# Fitting a minibinder to GDP-mannose pyrophosphatase

This site asks a binder to cover nonpolar side chains while accommodating the charged groups and exposed backbone among them. Burying hydrocarbon is generally favorable, but a polar group stripped of water needs a new partner. The surface belongs to GDP-mannose pyrophosphatase from Acetobacteraceae, and the binder is a 90-residue helical miniprotein. All structures and binding outcomes here are computer predictions, not measurements.

Target sequence: MDPLTDISFAPGIDAALQVRVLTAPHFRRWYDGMHARFTLRHVLVRDAVAFSATRMGFILVQADALHHGEPVPGLALLRGDSVSVLIVLKCPGHPDRTILTREARVPIARPDLLALPAGMLDGGAFVSTALRELSEEVGADLRVREKDLIRLTDVWLSPGGCDEAIGLYYTELHIGEALARSLAERQTGLACEHEYIRLHVVNMADLPRIGMTDAKTLLSWHMYQACHK

Starting binder: SNKKEFKKVLKKVKKQFNKLVKKVEDKEKRKKYEARFKEILKKLKKKYENASDGDKEKVINEAMYLLKALKKAGKVGPEFLVLILDAFLR

The two are predicted to dock like this:
Amino acid sequence: MDPLTDISFAPGIDAALQVRVLTAPHFRRWYDGMHARFTLRHVLVRDAVAFSATRMGFILVQADALHHGEPVPGLALLRGDSVSVLIVLKCPGHPDRTILTREARVPIARPDLLALPAGMLDGGAFVSTALRELSEEVGADLRVREKDLIRLTDVWLSPGGCDEAIGLYYTELHIGEALARSLAERQTGLACEHEYIRLHVVNMADLPRIGMTDAKTLLSWHMYQACHK
Amino acid sequence: SNKKEFKKVLKKVKKQFNKLVKKVEDKEKRKKYEARFKEILKKLKKKYENASDGDKEKVINEAMYLLKALKKAGKVGPEFLVLILDAFLR
């Protein structure tokens, strides 16, 4: 019987943060998956950053692992999973539209990446700062209930370095003529209350043409089109 | 044997938990933590009994992980018990 894999921590990680790493769902899931599919000899936690007193954030690990007796690359950034929703805005007499965010993405050194609204499923709803801000700006309730989400797929975005799987969903929101006209007038230069987050409403048909470089946005769009041929 | 090893690990887990939970001053909180811990032990025992021979070692490793977390919490304080209990009941 092999001994339990030793987990060690870099010197700068105090005992409290070590407990938070060991109890973090994304670390536990990764650790269990490594044991299930590899010969995991050792894990070094190189660094860990909590987002708050109650939320474990990024965990940088170095795994000493074998597959078929051969060493595999062991450096990984563990940050856990996310959810993305393609929101299709439908109004008779108007083209189908969707909502994109323009956000800074430090890992790629871009201040202005267009992508689907990011968020999480919580309390029976898709919770998104971008959607809340848009709802307030246009004076309409654009809340998205979990029960109205249709699953497209789960996908790994960057599995060479990061554990993040993203759940891709869509929903169709039927909106009234006044809101549809208001959103059409906002398709360029849409502002939100926070200047570093910018909201865009775009025609669904235009998504591949507008220089879209976000993988989950393109994949969701293509999968939605395939489902509605 | 796997059965001997599992019993040994669970004994260590119980000992470490009891040492830590005694430091919880609030009686109602302590009672709640004890109930949640019993639920974790019941879950682990059921997993062990239902597991194939190959999977029994995985359950032992899960119990050892719990022990490691409890030992680390012992170095910091009982306020970290809620994190451990949540992680193993999730």

The binder's third and fourth helices face the target's N-terminal region, which comprises a loop, a short strand and a helical stretch. Each variant makes one substitution in the best design so far, called the parent, and is compared with it.

## R90K

R90, the binder's last residue, only grazes target T23 and P25. With lysine there, the variant is predicted to bind worse, and the starting design remains the parent. K90 keeps the positive charge but makes no lasting contact with the target. So marginal an interaction does little to explain the drop.

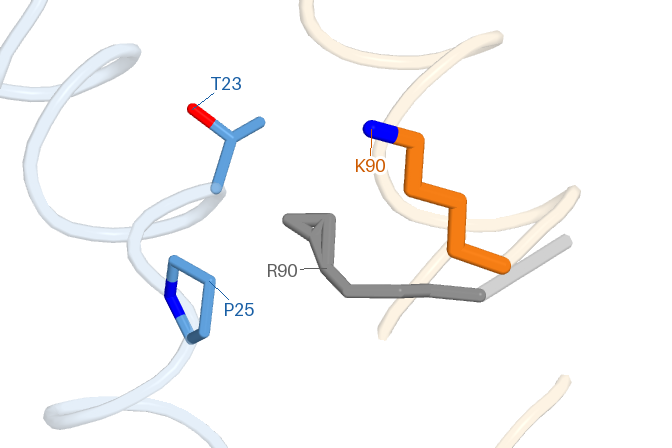
R90K near target T23 and P25, with the old side chain gray, the new one orange and target residues blue. In every panel, a dashed line is a polar contact in that particular model; the text follows the consensus of the predictions, so the two can differ.

## K68R

On the third helix, binder K68 brushes target T5, D6, I7 and L22. Substituting arginine raises computed binding, and this variant becomes the parent.

R68 lies against target P3, L4, I7 and L22, hydrogen-bonds to the P3 backbone and forms a salt bridge with D6. Nearby, binder M64 shifts from target L4 to P3. Arginine probably suits this mixed surface because its flat guanidinium group can rest on nonpolar neighbors while donating hydrogen bonds in several directions.

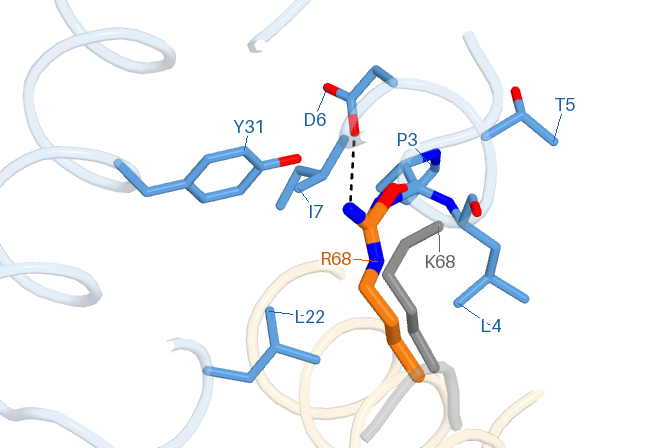
K68R among target P3, L4, T5, D6, I7, L22 and Y31.

## E62I

Binder E62, on the same helix, forms a salt bridge with target R28. The isoleucine variant scores below the parent. I62 hardly reaches R28 and cannot compensate its charge, so the lost ion pair is the likely cost.

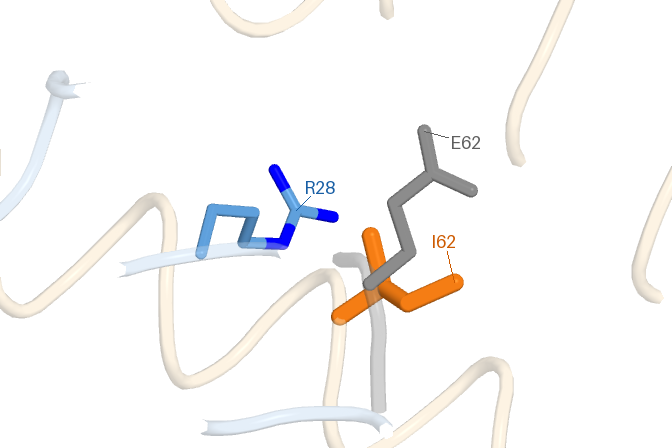
E62I beside target R28.

## A73Q

Further along the third helix, binder A73 makes glancing contact with target V19. Glutamine here is predicted to bind far worse, and the complex cannot be modelled reliably. A plausible reading is that a longer, polar side chain has neither room nor a hydrogen-bonding partner beside the valine.

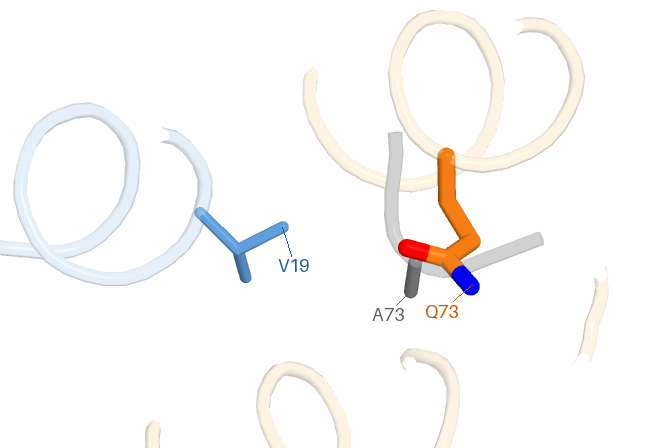
A73Q next to target V19.

## Y65I

Binder Y65 nestles among target L22, F27, R28 and Y31 and hydrogen-bonds to the L22 backbone. Computed binding falls steeply with isoleucine, and no dependable arrangement of the two proteins emerges. The shorter, branched side chain lacks both ring and hydroxyl, so this variant cannot say which matters.

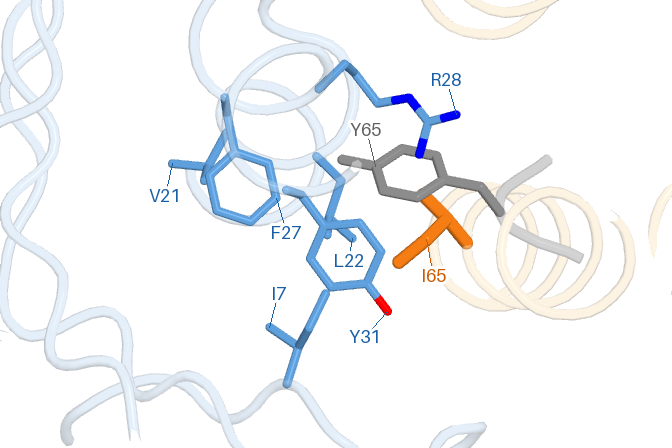
Y65I with target I7, V21, L22, F27, R28 and Y31.

## Y65F

Phenylalanine removes only the hydroxyl from binder Y65, keeping the ring that meets target L22, F27, R28 and Y31. The variant scores far below the parent.

F65 retains those neighbors and adds target I7, but the hydrogen bond to the L22 backbone is gone. Elsewhere, binder K72 settles against target Q18, and binder R90 leaves target P25. With the ring's packing preserved, the hydroxyl looks decisive, probably because it satisfies a backbone group that binding shields from water.

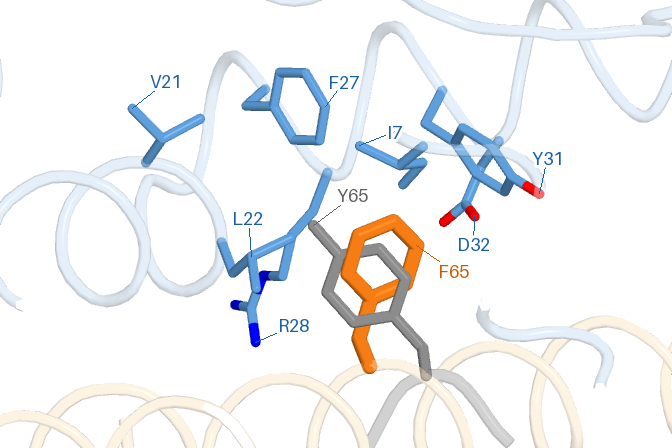
Y65F with target I7, V21, L22, F27, R28, Y31 and D32.

## L67I

Binder L67 rests against target L4 in the N-terminal loop. Changing it to its isomer, isoleucine, leaves computed binding about level, so the parent stays.

I67 has no persistent target contact, but binder N61 and M64 now cover L4. Binder R68 trades its bonds with target P3 and D6 for one to the T5 backbone, and binder Y65 loses target F27. The loop seems able to settle against the helix in several comparable ways.

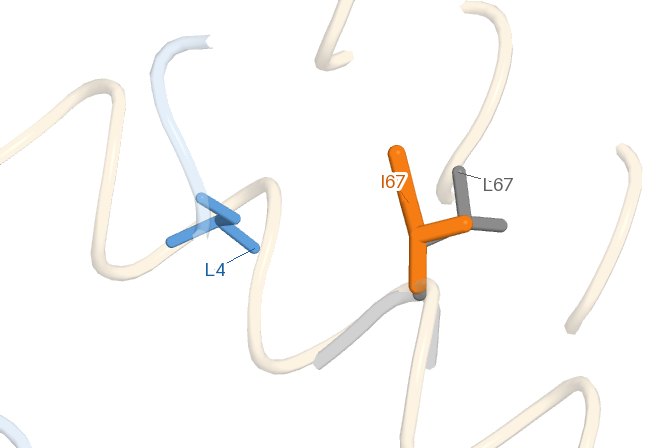
L67I beside target L4.

## F80Y

On the fourth helix, binder F80 covers target A16 and V19. The tyrosine variant scores about the same as the parent and is not kept. Y80 covers the same residues, while binder M64 gains target L4 and binder R90 loses target P25. The added hydroxyl finds no target partner and appears merely tolerated.

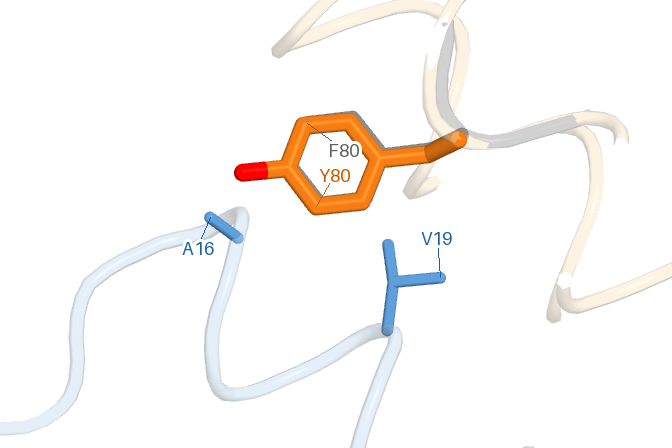
F80Y over target A16 and V19.

## A69F

Binder A69, one helical turn beyond Y65, lightly touches target L22. With phenylalanine, the design is predicted to bind much worse and has no trustworthy docked structure. Alanine's sparse contact may mark a place where the helices approach closely, leaving no space for a ring.

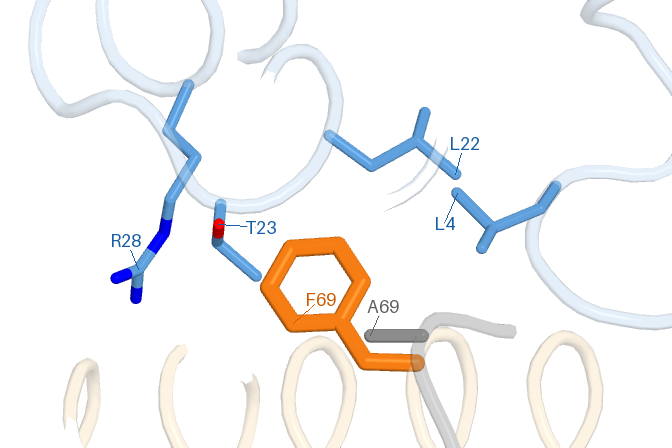
A69F with target L4, L22, T23 and R28.

## R90Y

In the current parent, the binder's terminal R90 leans on target P25. Tyrosine makes no appreciable difference to computed binding, and arginine stays.

Y90 does not hold on to the target. At the other end of the interface, binder E57 and I60 engage target M1 and binder N61 meets L4, while binder M64 and R68 release P3 and Y65 loses F27. Lysine and tyrosine both give up the terminal contact, so that loss cannot explain their different outcomes.

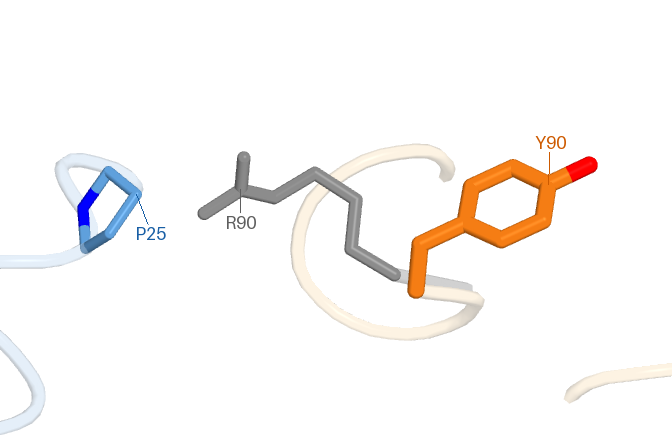
R90Y near target P25.

## I84W

Binder I84, on the fourth helix, skims target V19 and T23. Tryptophan sends computed binding sharply down and leaves the binder's placement uncertain. The indole is probably too bulky for the gap, although there are no reliable contacts to confirm a clash.

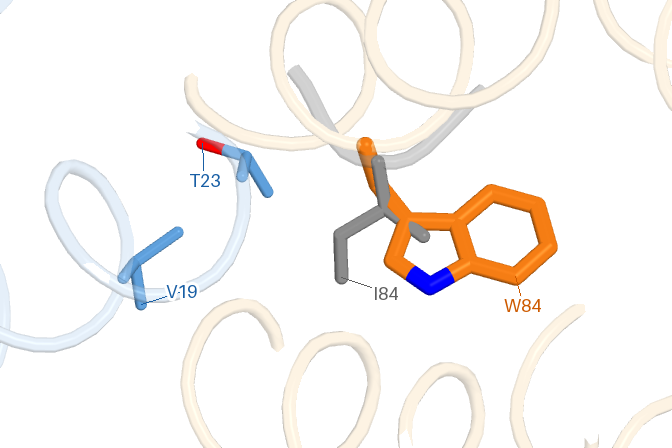
I84W near target V19 and T23.

## A69S

Serine adds just a hydroxyl to binder A69, which lies at the edge of contact with target L22. This variant scores far below the parent.

S69 only grazes target V19 and L22, binder Y65 loses target F27, and binder M64 gains target L4. These shifts are modest for so large an effect, but burying an unpartnered hydroxyl among hydrocarbons could be costly. Together with A69F, this suggests the position must be both small and nonpolar.

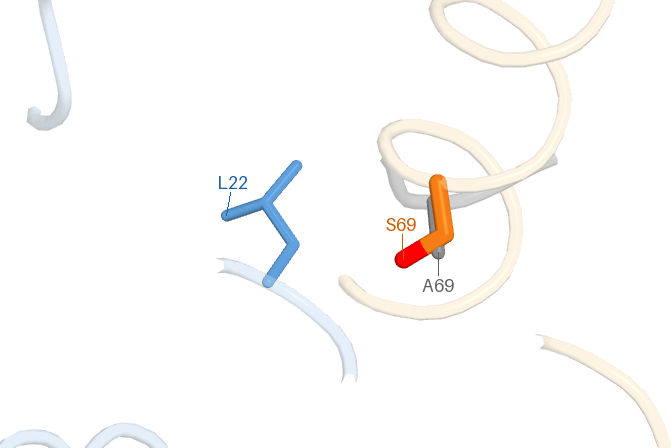
A69S beside target L22.

## Y65N

Asparagine replaces binder Y65, whose ring sits among target L22, F27, R28 and Y31 and whose hydroxyl bonds to the backbone. Predicted binding is far worse, with no credible model of the complex. An amide can form hydrogen bonds, but this one is presumably too short to reach tyrosine's partner. Taken together, the substitutions here point to a need for a hydroxyl held at the end of a ring.

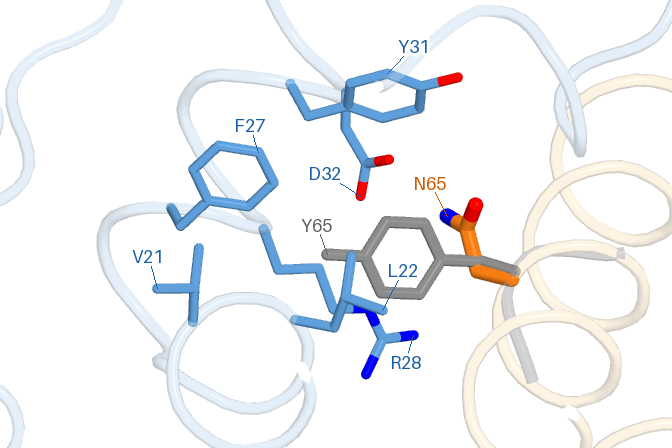
Y65N, laid onto the parent's pose, with target V21, L22, F27, R28, Y31 and D32.

## K72D

Binder K72, on the third helix, hydrogen-bonds to target Q18 and lies along L22. Computed binding goes down with aspartate.

D72 makes only faint contact with target A15, Q18, V19 and L22. Binder R68 also rearranges, giving up the target's P3 backbone bond, D6 salt bridge and I7 packing for backbone bonds to L4 and I7. Aspartate likely lacks the reach for the Q18 bond and the hydrocarbon stem to cover L22, though the charge reversal may also contribute.

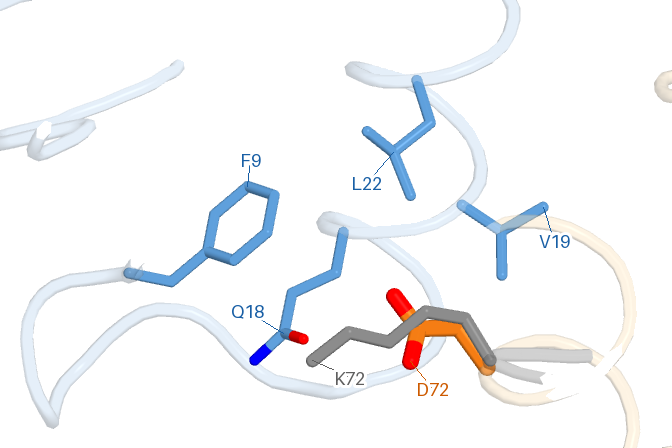
K72D with target F9, Q18, V19 and L22.

## F88D

Near the end of the fourth helix, binder F88 lies against target R28. The aspartate variant is predicted to bind far worse.

Although its charge complements arginine, D88 forms no stable target contact. The salt bridge from binder E62 to R28 also disappears, as do the binder's R68 bond to target P3 and R90 contact with P25. The ring may hold R28 in position for E62, a job a short carboxylate cannot do.

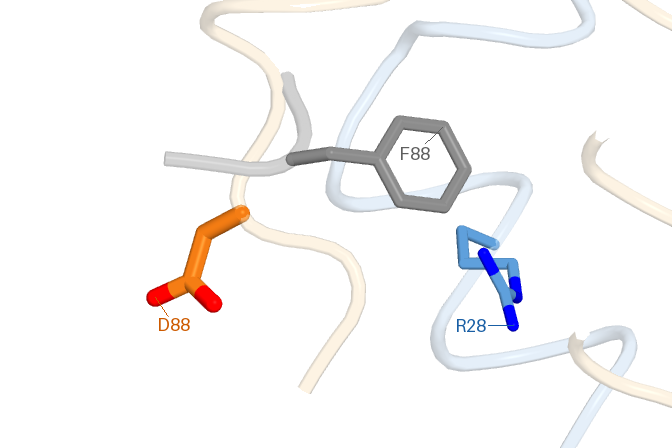
F88D beside target R28.

## F80M

Methionine replaces the ring of binder F80, over target A16 and V19, with a flexible nonpolar chain. The variant scores above the parent and takes its place. M80 touches the same residues, so the contacts alone do not explain the gain. It may mold to these small side chains better than the rigid ring of either phenylalanine or tyrosine.

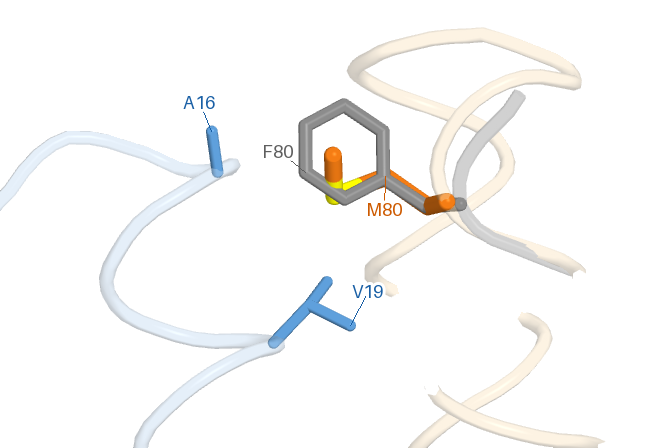
F80M over target A16 and V19.

## What this target wants from a binder

The best design carries K68R and F80M. It is predicted to bind far better than the starting design, and its interface is modelled with confidence.

Final binder: SNKKEFKKVLKKVKKQFNKLVKKVEDKEKRKKYEARFKEILKKLKKKYENASDGDKEKVINEAMYLLRALKKAGKVGPEMLVLILDAFLR

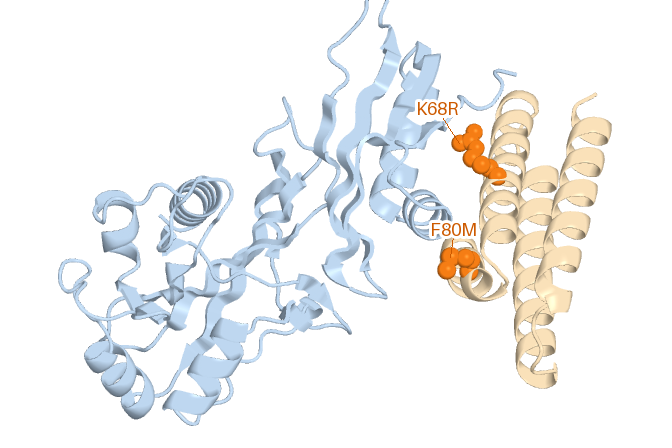
The final complex, with the target pale blue, the binder pale orange and the side chains that differ from the start as orange spheres.

At the center, the predictions favor tyrosine at binder position 65, packed among target L22, R28 and Y31 with its hydroxyl bonded to the L22 backbone. Target R28 is best served by an acidic partner at binder position 62 and an aromatic neighbor at 88.

For the target's N-terminal segment, they favor arginine at binder position 68. In the final model it lies against target L4, I7 and L22 and bonds to the T5 backbone. Its polar partners vary among variants, so its value may lie in versatility. Binder position 72 prefers lysine, which reaches target Q18, over aspartate, and position 80 does best with flexible, nonpolar methionine over target A16 and V19. Positions 67 and 90 accept some change, though without predicted gain.

The predictions argue against bulk at binder positions 69, 73 and 84, against even a small polar group at 69, and against removing the hydroxyl of Y65 or either partner of target R28. The alanines at 69 and 73 are best left alone, since a residue that hardly contacts the target may still have no room to grow.